# Reading a nanobody interface against a DUF4248 protein

A lone tryptophan sits on a helix of our target, a DUF4248 domain-containing protein from Bacteroidaceae. The site around it includes an aromatic stretch, the last helix and the C-terminal tail. The structures and binding effects described here are model predictions, and experiments might show otherwise.

Target sequence: MKENEHGDGEFRLRIYGKSELACLYFPDRSPETARRNLYRWMYRCPSIREGLAALGHDKHRKFFLKPEVEVIVRGLGEP

Starting nanobody (VHH): QVQLQESGGGLVQPGGSLRLSCAASGFTFSYSFMSWVRQAPGEGREWVSAINPDGSNTYYADSVKGRFTIARDNVKNTLYLLMDSLKSDDTAVYYCARVRPRDYRTLKAIIWGQGTQVTVSS

Numbering runs sequentially along each chain and follows no antibody scheme.

In the binder's CDR1, Y31 lies against target L13, V73, R74 and E78, with a hydrogen bond to E70 and a backbone-to-backbone bond with E78. In CDR2, P53 rests on target R74 through G77, while N52, D54 and N57 supply hydrogen bonds. In CDR3, R98 forms a salt bridge with target E78, R100 meets P79, P101 covers Y25, L76 and G77, and R102 leans on P27. This design is the first running best.

## N57M and I110N

The predicted verdict on the N57M, I110N variant is an improved binder. In CDR2, N57 hydrogen-bonds to the backbone of target R44, whereas methionine packs against R44 and C45. Its flexible, nonpolar chain plausibly suits that surface. In CDR3, I110N gives up a faint contact with target N4 and E5. Neither substitution is tested alone here, and both carry forward.

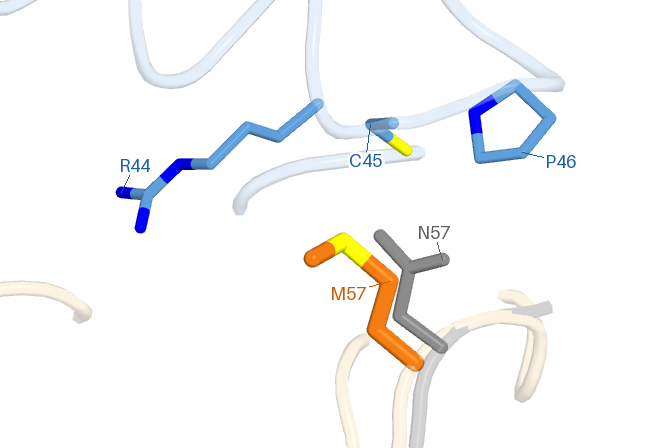
N57M beside target R44, C45 and P46, with the old side chain gray, the new one orange and target residues blue. The close-ups each come from a single predicted structure, whose polar contacts are dashed; the discussion ignores those that don't recur across predictions.

## Y31K

Variant Y31K, modelled against the target, shows a large loss in affinity. Lysine only grazes target G77 and E78, giving up the tyrosine's packing and hydrogen bonds. CDR2 suffers too: P53 leaves target R74 and G77, and D54 loses its backbone bond with R74. The ring may therefore help seat both loops. The running best keeps Y31.

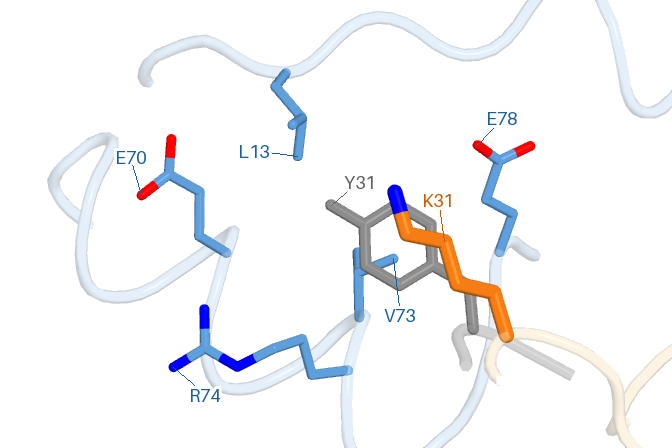
Y31K with target L13, E70, V73, R74 and E78.

## F33M and S56T

With F33M and S56T, the binder's predicted hold on the target is tighter. Position 33, in CDR1, brushes target L76 and G77 before and after, and position 56, in CDR2, stays in marginal contact with C45 and S47. The contacts do not explain the gain. Both substitutions join the running best.

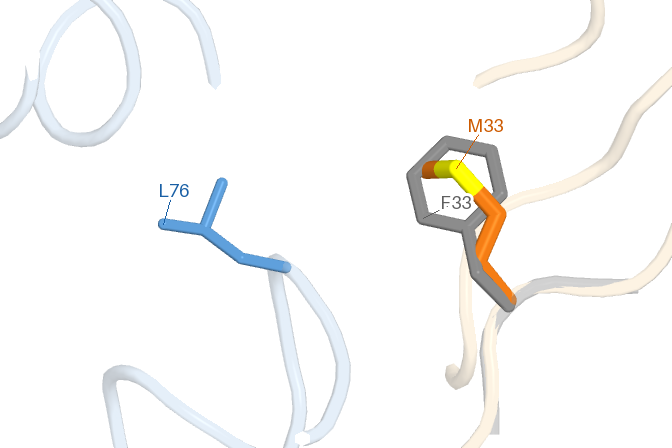
F33M beside target L76.

## P101F and R102E

The binder with P101F and R102E is expected to bind about as avidly as the running best. P101 by now touches target Y25, W41 (the lone tryptophan) and L76 through P79. Phenylalanine keeps Y25, W41 and L76 and adds F26, but releases the tail. Position 102 moves from target P27 to W41, and binder R100 trades P79 for a hydrogen bond to the Y25 backbone. Gains and losses may cancel, and neither substitution is kept.

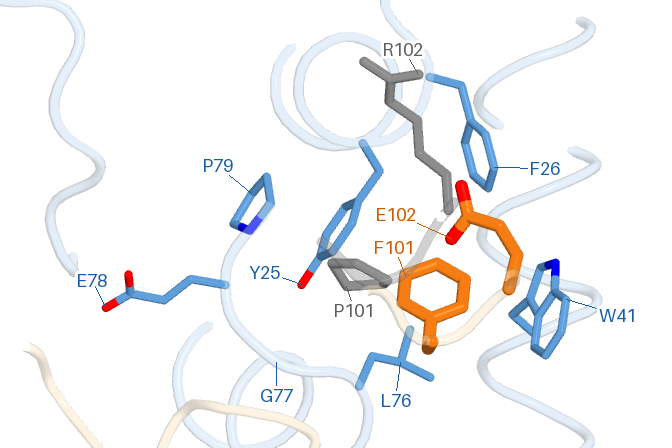
P101F and R102E with target Y25, F26, W41 and L76 through P79.

## M57T

For M57T, the computed verdict is an impaired binder. Methionine lies along target R44 and C45, while threonine finds no lasting contact. The short, branched side chain probably cannot span the gap, so M57 stays.

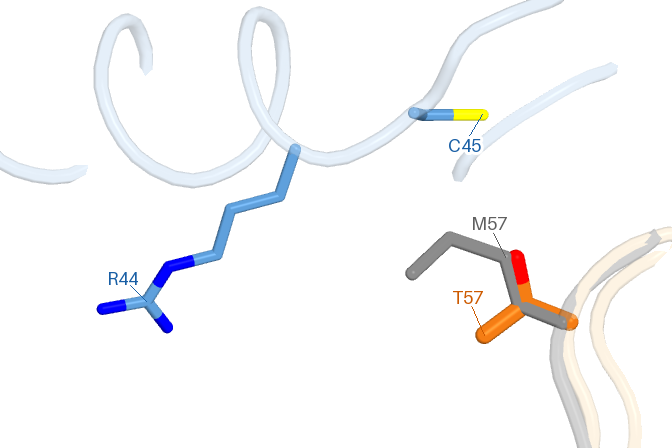
M57T beside target R44 and C45.

## S30Y and R102W

The S30Y, R102W variant shows a large predicted loss in affinity. Either residue at CDR1 position 30 only skims target R74. Tryptophan at 102 leaves target P27 to lie against Y25 and F26 and bond to the Y25 backbone, while binder R100 and P101 both lose P79. The bulky ring may draw CDR3 off the tail, though S30Y could share the blame. Both are dropped.

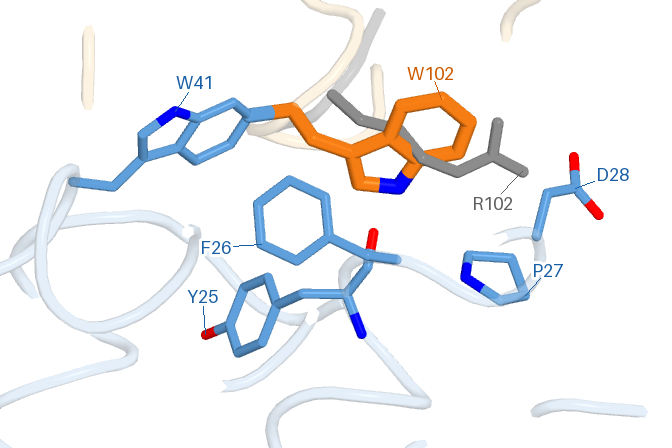
R102W with target Y25, F26, P27, D28 and W41.

## Y31D and P101I

Y31D with P101I makes the modelled hold far looser. Aspartate retains target V73 and the backbone bond with E78, but loses the tyrosine's other contacts and brings negative charge near E70 and E78, which is probably unfavorable. Isoleucine at 101 keeps target Y25, W41 and L76, releasing the tail without reaching F26. Either substitution could contribute, and neither is retained.

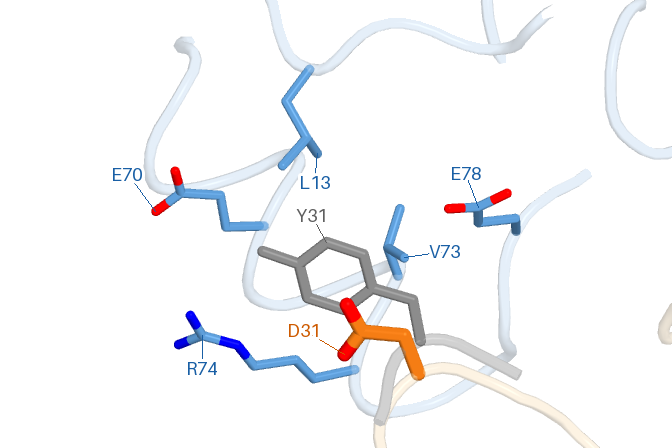
Y31D with target L13, E70, V73, R74 and E78.

## P101L

The binder with P101L is predicted to bind more avidly than the running best. Leucine gives up proline's contacts with target G77, E78 and P79, keeps Y25, W41 and L76, and adds F26. Nearby, binder R102 also gains F26, and Y104 settles against W41.

A hydrophobic side chain with more reach seems to suit this largely aromatic cluster. Phenylalanine touches the same residues in the earlier variant, but R102E accompanies it, so the two cannot be compared directly. P101L carries forward.

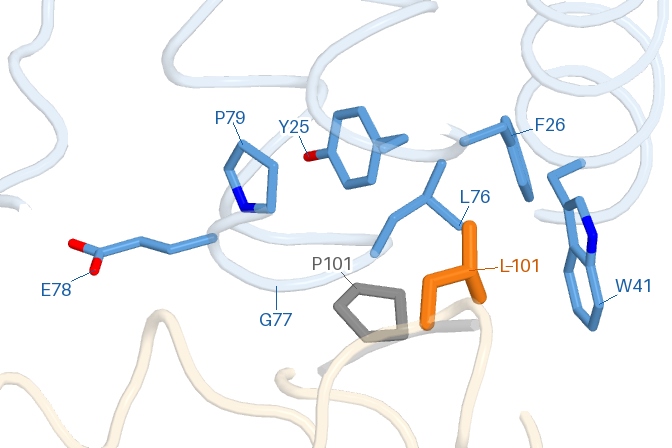
P101L with target Y25, F26, W41 and L76 through P79.

## Y31V

Variant Y31V gives a computed loss in affinity. Valine preserves packing with target V73, R74 and E78, along with the backbone bond, but misses L13 and has no hydroxyl to offer E70. Nonpolar bulk close to the backbone apparently does only part of the tyrosine's job. Y31 remains.

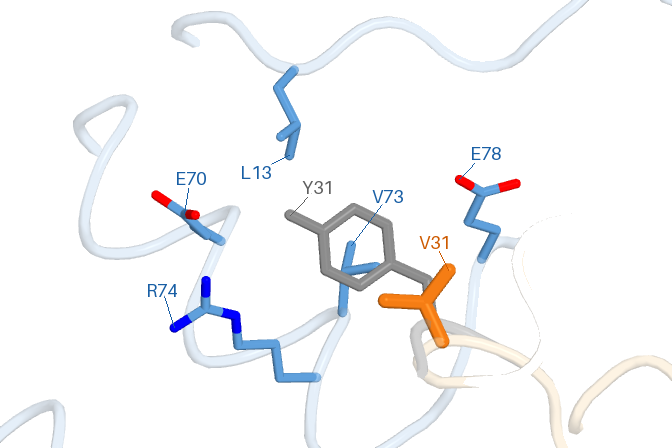
Y31V with target L13, E70, V73, R74 and E78.

## R100N and L101I

After R100N and L101I, the predicted hold is looser. Arginine at 100 rests on target P79, whereas the shorter asparagine hardly reaches E78 or P79. Isoleucine meets the same target residues as leucine, and binder R102 gains a hydrogen bond to the Y25 backbone. The cost could lie in weaker tail contact, isoleucine's different branching, or both. The running best is unchanged.

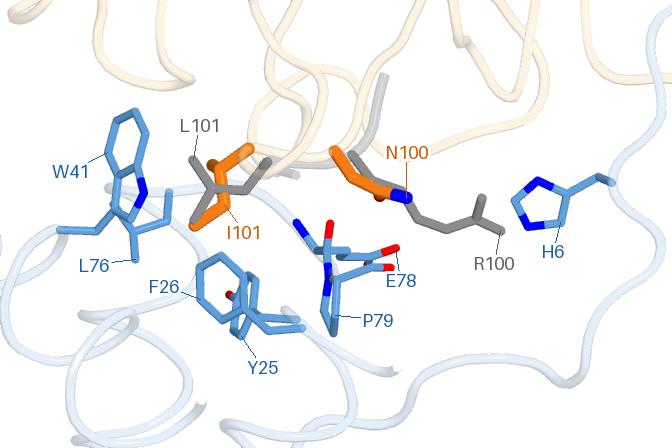
R100N and L101I with target Y25, F26, W41, L76, E78 and P79.

## R100N and Y104G

The binder with R100N and Y104G is expected to bind less avidly than the running best. N100 exchanges packing on target P79 for a hydrogen bond to the E78 backbone. In place of a ring against target W41, G104 offers backbone hydrogen bonds to R40 and W41.

Other contacts form, but binder R98 loses its salt bridge with E78, and R102 leaves F26 and P27. The new bonds seem not to repay those losses, and glycine may also make CDR3 floppier. Neither substitution is kept.

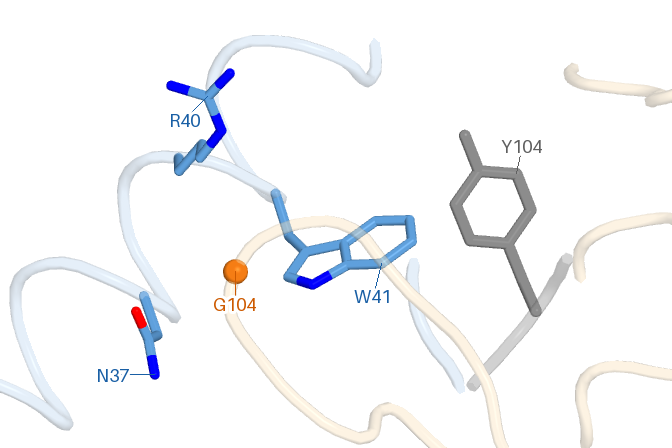
Y104G with target N37, R40 and W41, the old binder laid onto the new pose.

## T56I and Y104L

The modelled verdict on T56I with Y104L is a roughly equivalent binder. Isoleucine turns a glancing contact with target P46 into packing, and leucine takes over the tyrosine's place against W41. Binder R102 swaps target F26 for a hydrogen bond to the L24 backbone. Position 104 may tolerate a nonaromatic side chain, unless T56I masks a cost. The running best retains T56 and Y104.

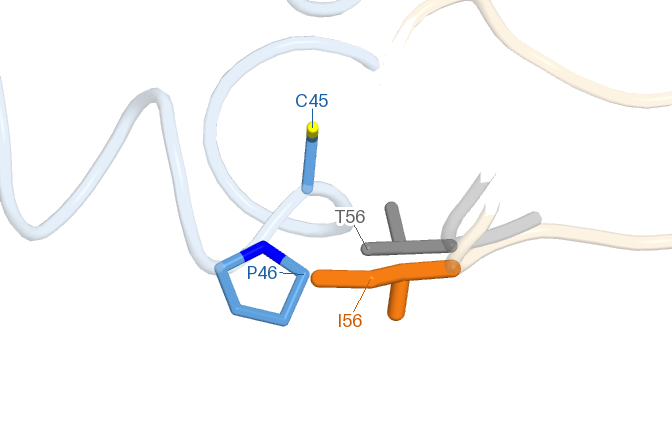
T56I beside target C45 and P46.

## R102K

Variant R102K shows essentially no change in predicted affinity. Lysine lies against target F26 and P27 just as arginine does, suggesting that a long, positively charged chain suffices without the guanidinium group. R102 stays.

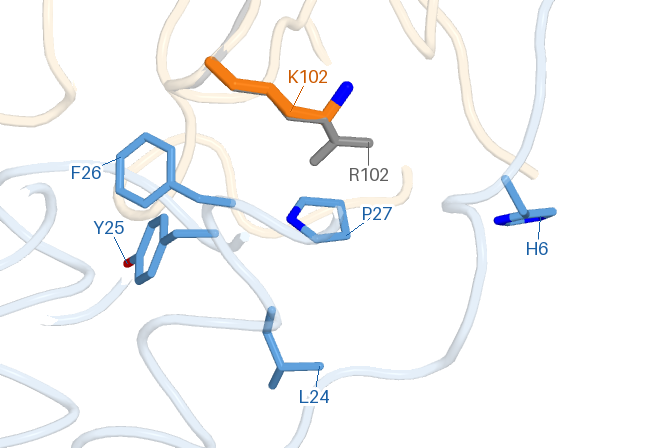
R102K with target H6, L24, Y25, F26 and P27.

## M57R and L101P

M57R with L101P leaves the computed hold far looser. Arginine still lies against target R44 and C45 and bonds to the R44 backbone, but places its positive charge close to that of R44. Proline regains the tail and loses target F26. The binder shifts, and its R102 and Y104 lose F26 and W41 respectively. Undoing the favorable P101L probably hurts, and repulsion may add to the cost. Both are discarded.

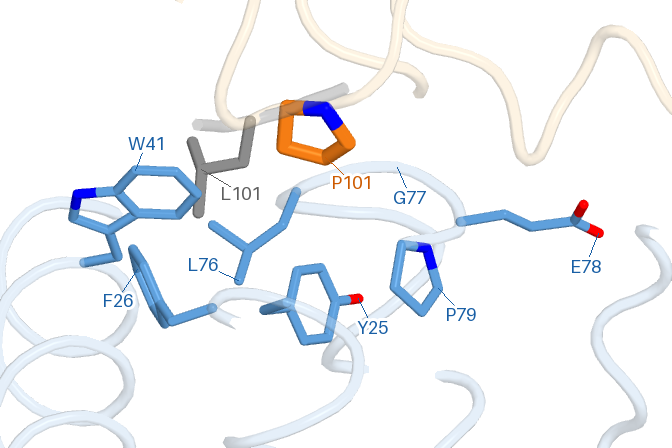
L101P with target Y25, F26, W41 and L76 through P79.

## L101W and R102Y

The binder with L101W and R102Y is predicted to bind far less avidly than the running best. Tryptophan keeps target W41 and L76 but loses Y25 and F26, while tyrosine abandons F26 and P27 for W41. The binder sits differently, and its R100 loses P79. Together these rings may be too bulky to fit as before, and neither carries forward.

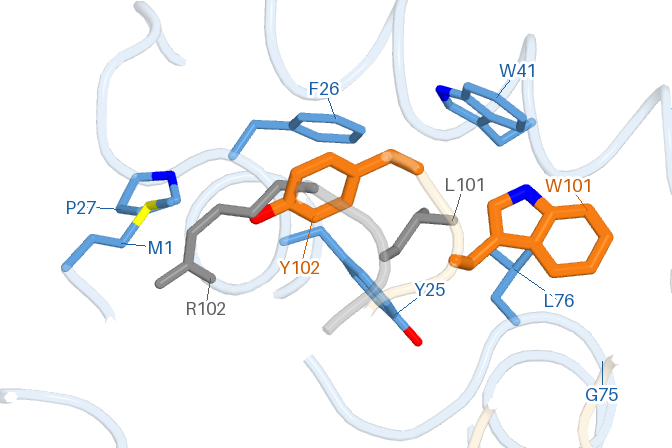
L101W and R102Y with target Y25, F26, P27, W41, G75 and L76.

## Y31M and R102M

For Y31M with R102M, the predicted verdict is an impaired binder. M31 retains target V73, R74 and the backbone bond with E78, but loses packing with L13 and E78 and the bond to E70. M102 keeps target P27 and loses F26. The pattern at 31 resembles Y31V, although the effects cannot be separated. Neither substitution is kept.

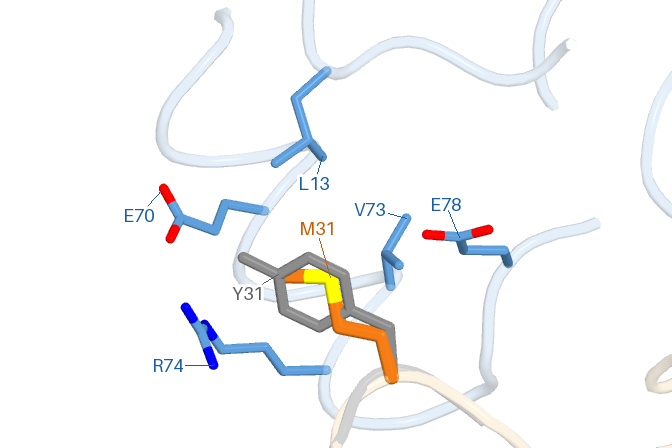
Y31M with target L13, E70, V73, R74 and E78.

## What this target wants

The best design overall carries F33M, S56T, N57M, P101L and I110N. It is predicted to bind far better than the start, with a confidently modelled interface.

Final sequence: QVQLQESGGGLVQPGGSLRLSCAASGFTFSYSMMSWVRQAPGEGREWVSAINPDGTMTYYADSVKGRFTIARDNVKNTLYLLMDSLKSDDTAVYYCARVRLRDYRTLKANIWGQGTQVTVSS

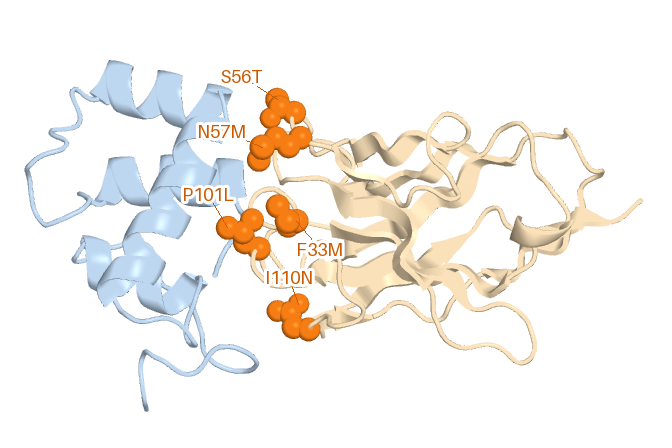
The final complex, with the target pale blue, the binder pale orange and side chains that differ from the start as orange spheres.

The predictions favor tyrosine at binder position 31, where it spans target L13, V73 and R74 and hydrogen-bonds to E70. At 101 they favor leucine, a medium-sized hydrophobic residue that reaches target Y25, F26, W41 and L76 together. At 57 they favor methionine, long and uncharged, against target R44 and C45.

Around these positions, binder N52, P53 and D54 hold the end of the target's last helix and S47, while Y59 and Y104 lie against W41. Binder R98 and R100 secure the tail at E78 and P79, and either arginine or lysine serves at 102 beside target F26 and P27.

The predictions disfavor lysine or valine at 31 and threonine at 57. Paired substitutions also argue, less directly, against aspartate or methionine at 31, positive charge at 57, a shorter residue at 100, tryptophan at 101, aromatic rings at 102 and glycine at 104.